Nanobody substitutions against a HEPN domain-containing protein

The target was a HEPN domain-containing protein from a Saprospiraceae bacterium, and the sequence used may represent just one domain of it.

Target sequence: MLTKQGHIDYWLKAGHESWDSAEFCYKGGRNVDALFFYCLAVEKYLKANFVLDNIQNLAPRIHELQAIYSQTEIQLEPELIDYLDNVNRWNLEGRYPDFKFSLHKLATADYMKNHLVKLNKLRICLLERL

Its site was mostly helical and drew on both ends of the chain, with residues from Gln5 to His16 and from Val117 to Glu128. The loop residues Glu77 and Leu130 also took part.

Starting nanobody sequence: EVQLVESGGGLVQPGGSLRLSCAASGSISGIDYKAWYRQAPGKGRELVAGIFDDGDTRYADSVKGRFTISRDNAKNTLYLQMNSLRPEDTAVYYCAFLDIPSGRPRPFRYWGQGTLVTVSS

Modelled complex:
């Protein structure tokens, strides 16, 4: 049985592992796979914050980033709140092959560069409370 | 190793202004984010303002429009301009530099010693 801190540390570690996988995929030129793992990392960091901010230690079994965020006390600028929906779309690739093919076309080098700036800022905001 | 020293705190009347400084010494390459936090008696430490490596800023809702974070990279100094101060701004203010190294479970946080700001008649 994990303590509250044990649950937080679990999600934090899981988030870091997903982020490292994303970085590995990105360095290998696998942009769509990288985006998928970035989304997973953000989800796991949000779940760490959920456990921090709530009595319940079991994070919701949902993947909608806005829904998880709304149950945290994280303060994000409106632009970053809206950005969670963009990040969430990257998790659809495995379920919706037509979306994956569209994302593959969209995920150019410039697309990745611009999104990594926002992703790094988002990551900082999610980690600074943990 | 980075050392952070805050200064500029003190006693001020409501509506007054203070400017906090945070001087950094040591090697600071790789710092991703610099921020001011505060802690009122009996409460947890909360974000006041942050500045990202590219110069973008963020603020807690309670201070937005009244406080301004800035930096001087040549002097390795972080600033917080606090205007229109209120009694609820009374707290110990800490600067922090955040380093998020790859492969570690937690970011490294370098903290200053804190500087007391008291807003009272």
């Amino acid at each position: 049985m994990l303590t509250k801190q044990g649950h937080i540390d679990y999600w934090l570690k899981a988030g870091h592992e997903s982020w490292d996988s994303a970085e590995f995929c990105y360095k290998g030129g696998r942009n769509v796979d990288a985006l998928f793992f970035y989304c997973l990392a953000v989800e796991k960091y949000l779940k760490a914050n959920f456990v921090l901010d709530n009595i319940q230690n079991l994070a919701p079994r949902i993947h909608e980033l806005q829904a998880i965020y709304s149950q945290t006390e994280i303060q994000l600028e409106p632009e970053l709140i809206d950005y969670l929906d963009n990040v969430n779309r990257w998790n659809l690739e495995g379920r919706y092959p037509d979306f994956k093919f569209s994302l593959h076309k969209l995920a150019t080098a410039d697309y990745m560069k611009n999104h990594l700036v926002k992703l790094n800022k988002l990551r900082i905001c999610l980690l600074e409370r943990l | 190793e980075v050392q952070l020293v805050e200064s500029g705190g003190g006693l001020v009347q409501p509506g007054g202004s203070l400017r906090l400084s945070c001087a950094a010494s040591g090697s600071i390459s790789g710092i991703d984010y610099k921020a001011w936090y505060r802690q009122a008696p009996g409460k947890g430490r909360e974000l006041v303002a942050g500045i990202f490596d590219d110069g973008d800023t963020r603020y807690a809702d309670s201070v937005k429009g009244r406080f301004t974070i800035s930096r001087d990279n040549a002097k390795n100094t972080l600033y917080l301009q606090m205007n229109s101060l209120r009694p609820e701004d009374t707290a110990v203010y800490y600067c922090a530099f955040l380093d998020i190294p790859s492969g570690r479970p937690r970011p490294f946080r370098y903290w200053g010693q804190g500087t007391l700001v008291t807003v009272s008649s």

Residues are numbered sequentially along each chain, not by an antibody scheme. All structures and outcomes described here were predicted by computation, and none was measured in an experiment. Each design was made from the best design so far and compared with it.

Design 1. Y33H replaced a CDR1 tyrosine that lay against the target's Ile124 and Glu128 and hydrogen-bonded to the glutamate. Computed binding was essentially unchanged, and the starting design was retained. His33 touched only Ile124, while binder Tyr37 lost its hydrogen bond to Glu128 and binder Arg58 left the target's Gln75 and Cys125. The contacts did not explain why these losses cost so little.

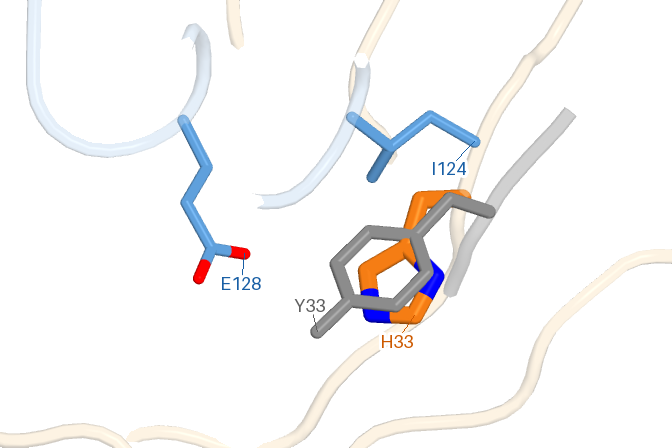
Y33H beside target Ile124 and Glu128, with the old side chain in gray, the new one in orange and target residues in blue. Each close-up shows one of several predicted models, with close polar atoms joined by dashes; the discussion ignores those that don't recur across predictions.

Design 2. P105V changed a CDR3 proline whose backbone hydrogen-bonded to target His16. The substitution was predicted to be harmless but no improvement, and it was not kept. Val105 preserved that bond and nestled against the target's Asp9, Leu12 and Lys13. Losses elsewhere may have offset this, since binder Tyr37 parted from Glu128 and binder Ile100 from Ile124.

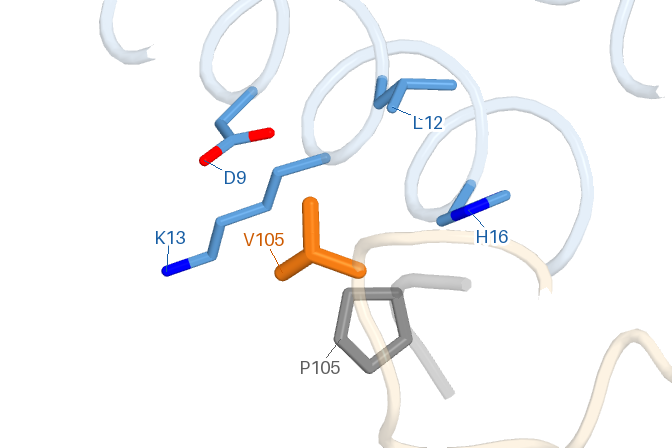
P105V with target Asp9, Leu12, Lys13 and His16.

Design 3. R58H altered a CDR2 arginine that formed a salt bridge with target Glu128, touched Cys125 and hydrogen-bonded to the backbone of Gln75. This design scored far below the start. It could not be placed reliably on the target, so its contacts were unknown. Histidine is shorter than arginine and mostly uncharged, and it probably could not sustain the salt bridge.

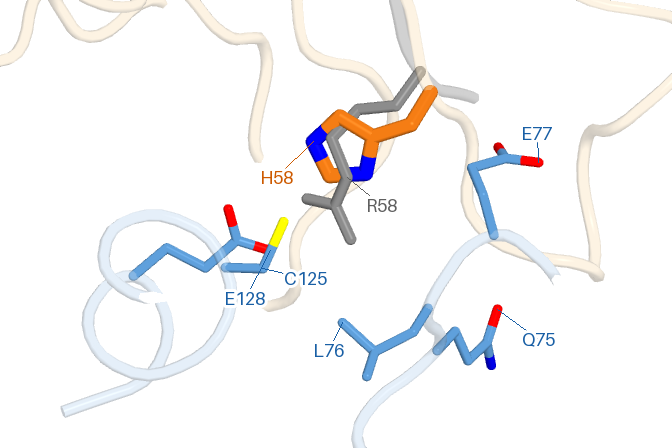
R58H with target Gln75, Leu76, Glu77, Cys125 and Glu128.

Design 4. D54G removed a CDR2 aspartate that was salt-bridged to target Lys121. Computed binding went down. Gly54 made no lasting contact, and new hydrogen bonds from binder Ser102 to target Asp20 and from the binder's Arg104 backbone to His16 did not compensate. The lost charge pair was the likely cause, although glycine may also have loosened the loop.

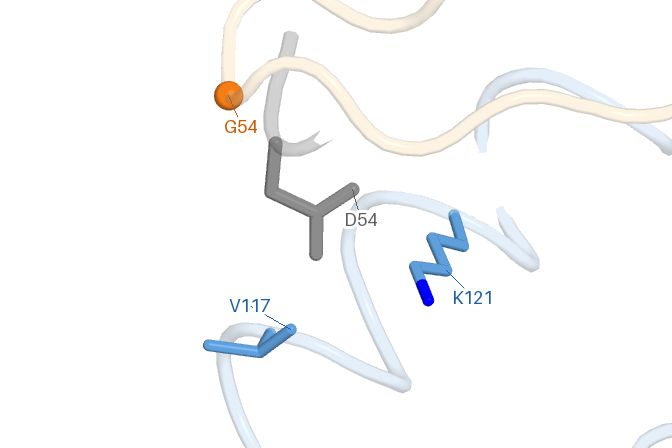
D54G near target Val117 and Lys121.

Design 5. Y33R put arginine in place of the CDR1 tyrosine that contacted the target's Ile124 and Glu128. The result was a far poorer predicted binder, with no dependable placement on the target. A positive charge might seem suited to Glu128, but arginine may have fitted poorly over Ile124 or crowded binder Arg58, which already paired with that glutamate.

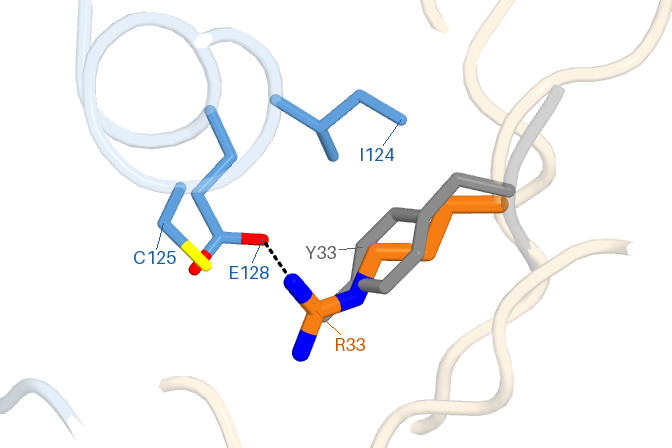
Y33R with target Ile124, Cys125 and Glu128.

Design 6. Y33F removed only the hydroxyl from the same tyrosine, the group suited to hydrogen bonding with target Glu128. This was predicted to be harmful. Phe33 stayed against Ile124 but lost Glu128, and binder Phe52 left target Cys125, although the binder's Arg104 backbone gained a bond to His16. A wholly nonpolar ring apparently suited this spot beside a charged residue less well.

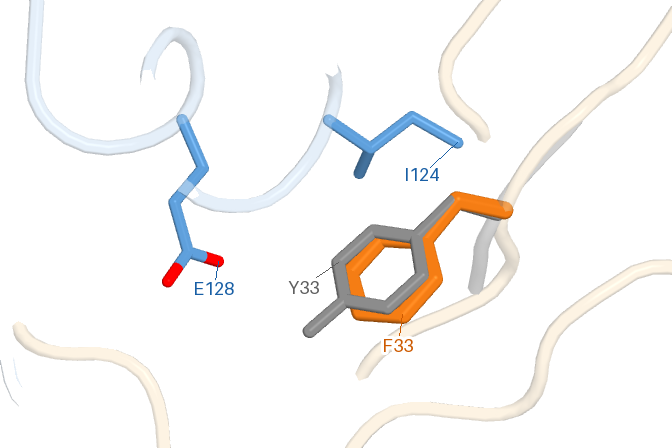
Y33F beside target Ile124 and Glu128.

Design 7. I100L exchanged a CDR3 isoleucine, which rested on the target's Ile124 and Leu127, for its isomer. The design scored above the start and became the best design so far. Leu100 kept the contact with Ile124 and added none, so the contacts did not account for the gain. Moving the side-chain branch away from the backbone may have let the loop sit more comfortably.

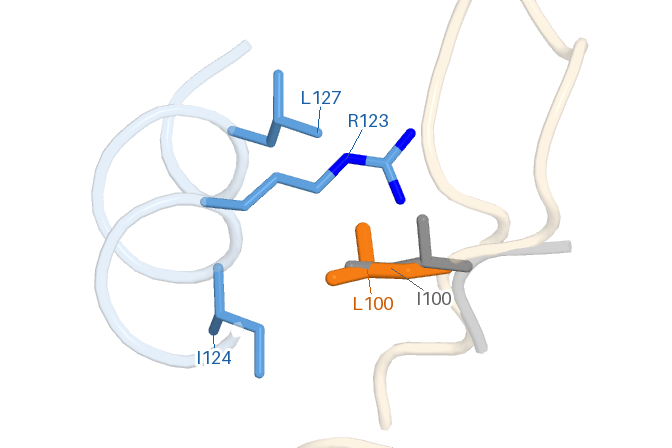
I100L with target Arg123, Ile124 and Leu127.

Design 8. Y33H was made with Leu100 now in place, again replacing the tyrosine that touched target Ile124 and bonded to Glu128. Computed binding went down. His33 held only Ile124, which binder Asp32 now also touched. Binder Tyr37 lost its bond to Glu128, and binder Arg58 drew away from the target's Glu77 and Cys125. Similar losses had been tolerated in design 1, suggesting that the cost of histidine depended on the surrounding sequence.

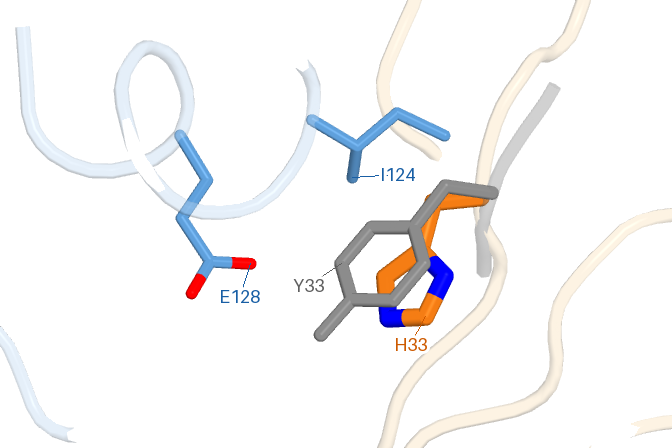
Y33H in the Leu100 binder, with target Ile124 and Glu128.

Design 9. R109L replaced a CDR3 arginine that lay along target Glu128 and hydrogen-bonded to the backbone of Leu127 and Glu128. It scored below design 7. Leu109 only grazed Glu128, and binder Arg58 lost contact with target Glu77. A leucine side chain cannot donate hydrogen bonds, so the carbonyls at the end of the target's helix probably lost a useful partner.

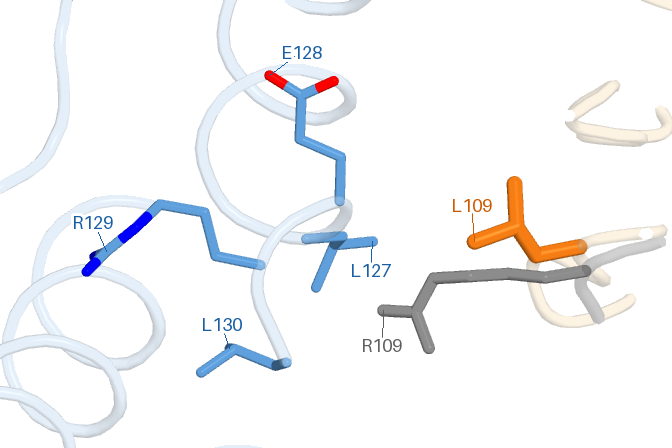
R109L with target Leu127, Glu128, Arg129 and Leu130.

Design 10. L100W and R106N were made together in CDR3, where Leu100 had touched target Ile124 and Arg106 had formed a salt bridge with target Asp9. The pair was predicted to be very harmful. Neither new residue held a stable contact, and binder Tyr33 no longer lay against Glu128. Tryptophan may have been too bulky and asparagine lacked the charge for Asp9, but their effects could not be separated.

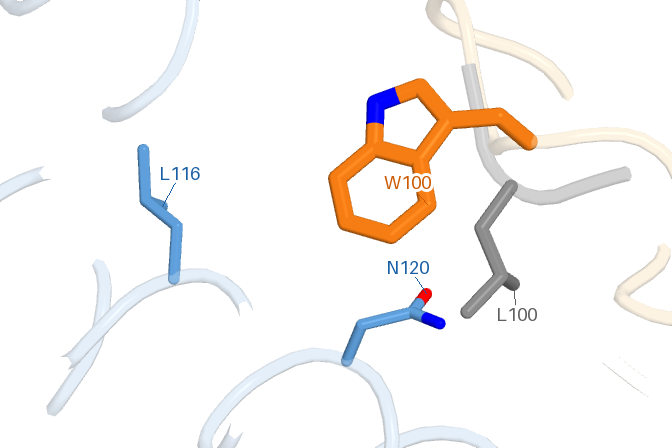
L100W with target Leu116 and Asn120, the old binder superimposed on the new pose.

Design 11. Y33W was combined with R106N, changing the CDR1 tyrosine on the target's Ile124 and Glu128 and the CDR3 arginine paired with Asp9. This was a poorer predicted binder than design 7. Trp33 touched only Ile124, and Asn106 merely brushed target His16. Binder Arg58 and Pro107 also lost their respective contacts with Glu77 and Leu127. Giving up polar interactions with both Glu128 and Asp9 plausibly mattered, though neither substitution could be blamed alone.

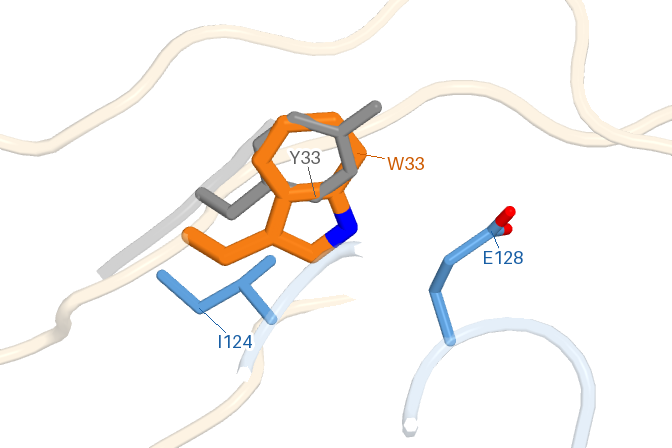
Y33W beside target Ile124 and Glu128.

Design 12. Y33H and P105V together replaced the tyrosine on the target's Ile124 and Glu128 and the proline whose backbone bonded to His16. Computed binding went up, and both were carried forward. His33 touched Ile124, while Val105 kept the backbone bond and added Asp9, Leu12 and Lys13. Binder Asp32, Arg106 and Pro107 gained contacts with Ile124, Gln5 and Leu130 respectively, although binder Tyr37 and Arg58 lost their hydrogen bonds to Glu128 and Gln75. Only Val105 distinguished this design from design 8, so its added packing probably helped here. Yet it had brought no gain in design 2, which suggested that its benefit depended on His33, Leu100 or both.

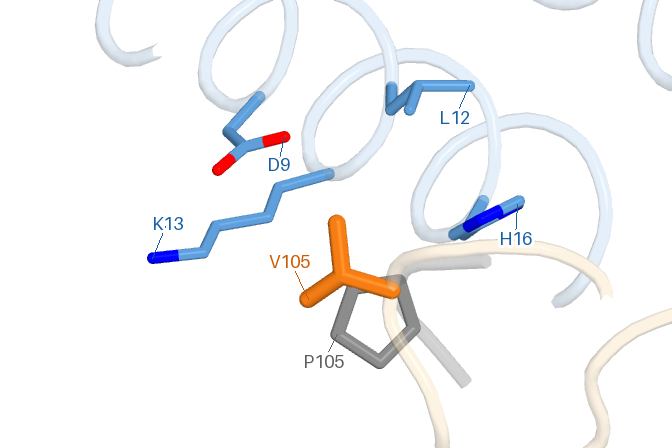
P105V, made alongside Y33H, with target Asp9, Leu12, Lys13 and His16.

Design 13. R58L and L98S changed two binder residues that met target Glu128. Arg58 in CDR2 had formed a salt bridge with it and touched Glu77, while Leu98 in CDR3 had rested against it. The design scored far below design 12, and no trustworthy arrangement of the complex emerged. Loss of the salt bridge would fit the result of design 3, but the small, polar Ser98 may have contributed too.

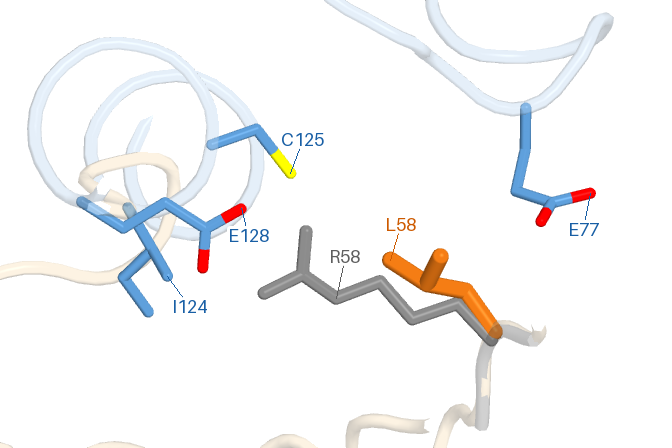
R58L with target Glu77, Ile124, Cys125 and Glu128, the variant superimposed on the earlier design's pose.

Design 14. S102K replaced a CDR3 serine that had no persistent contact with the target. The substitution was predicted to be helpful, and this became the best design so far. Lys102 made no persistent contact either, and binder Arg58 stopped touching target Glu77, so the contacts offered no explanation. A longer-range electrostatic effect or a change in loop shape was possible.

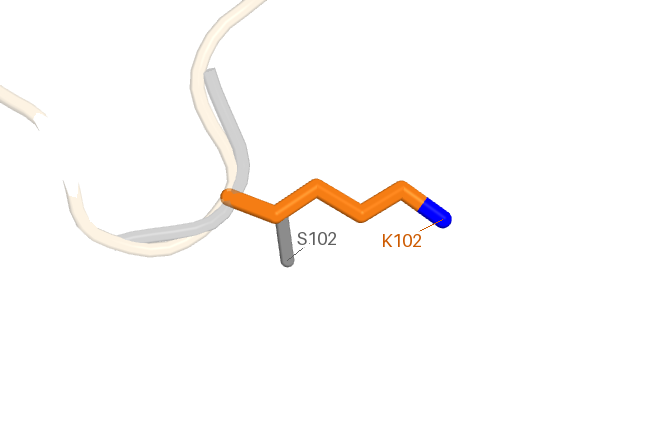
S102K, with no target residue near enough to be drawn.

Design 15. F52L and R106T changed a CDR2 phenylalanine lying on the target's Lys121 and Ile124, and the CDR3 arginine that touched Gln5 and paired with Asp9. Computed binding went down relative to design 14. Leu52 kept the same partners, Thr106 had none, and the binder shifted. Its His33 and Tyr37 gained hydrogen bonds to target Glu128, but its Lys64, Leu98 and Leu100 parted from Glu77, Glu128 and Leu127 respectively. The lost salt bridges to Asp9 and Glu77 were a likely cost, though either substitution could have caused the shift.

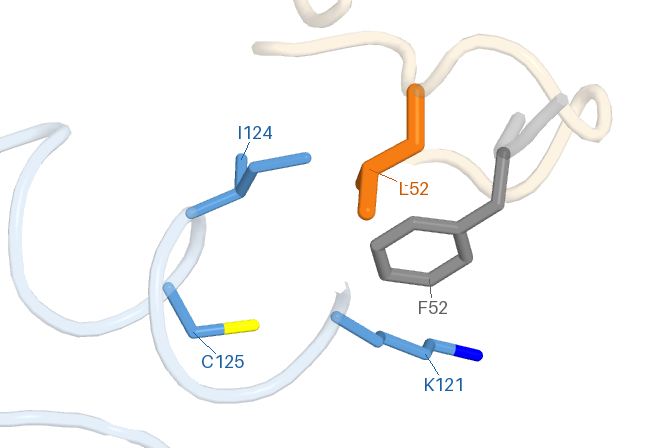
F52L with target Lys121, Ile124 and Cys125.

Design 16. I28T in CDR1 and F108I in CDR3 changed residues that did not consistently touch the target. The design scored about level with design 14 and was not adopted. Thr28 and Ile108 also stayed clear of the interface, which probably explained the tolerance, although binder Pro107 lost contact with target Leu127.

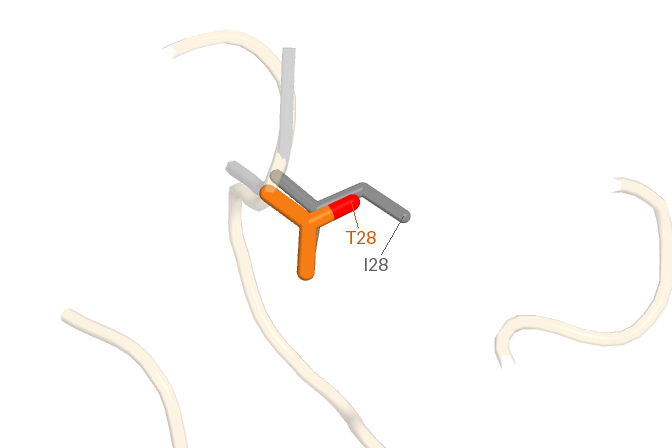
I28T, with no target residue close enough to be shown.

Design 14 was the best overall. It carried Y33H, I100L, S102K and P105V, scored far above the starting design, and had a confidently predicted interface.

Final sequence: EVQLVESGGGLVQPGGSLRLSCAASGSISGIDHKAWYRQAPGKGRELVAGIFDDGDTRYADSVKGRFTISRDNAKNTLYLQMNSLRPEDTAVYYCAFLDLPKGRVRPFRYWGQGTLVTVSS

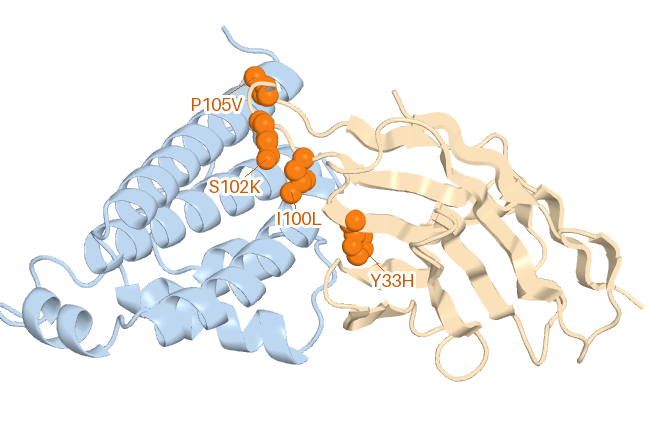
The final complex, with the target in pale blue, the binder in pale orange and side chains that differ from the start as orange spheres.

The predictions favored a binder that covered the target's hydrophobic Ile124 and Leu127 and matched the charges around them. Binder Asp32, His33, Phe52 and Leu100 gathered on Ile124, while Leu100 and Pro107 covered Leu127. Leucine was preferred to isoleucine at binder position 100. Position 33 did best with a moderately sized ring bearing a polar group, either tyrosine or, alongside Leu100 and Val105, histidine. In that combination the small hydrophobic Val105 extended the packing onto target Asp9 and Leu12. Binder Lys102 was also favored, for no evident structural reason.

Around that core, the predictions favored keeping binder Arg58 for target Glu128, Asp54 for Lys121 and Arg109 for the backbone at the helix end. Binder Arg106 appeared worth keeping for Asp9, although it was never changed alone, and the salt bridges of binder Asp56 and Lys64 were not tested by substitution. The predictions argued most strongly against replacing Arg58, placing arginine at position 33 and pairing Trp100 with Asn106. Phenylalanine at 33, glycine at 54 and leucine at 109 were also disfavored, and each had removed a polar interaction with the target.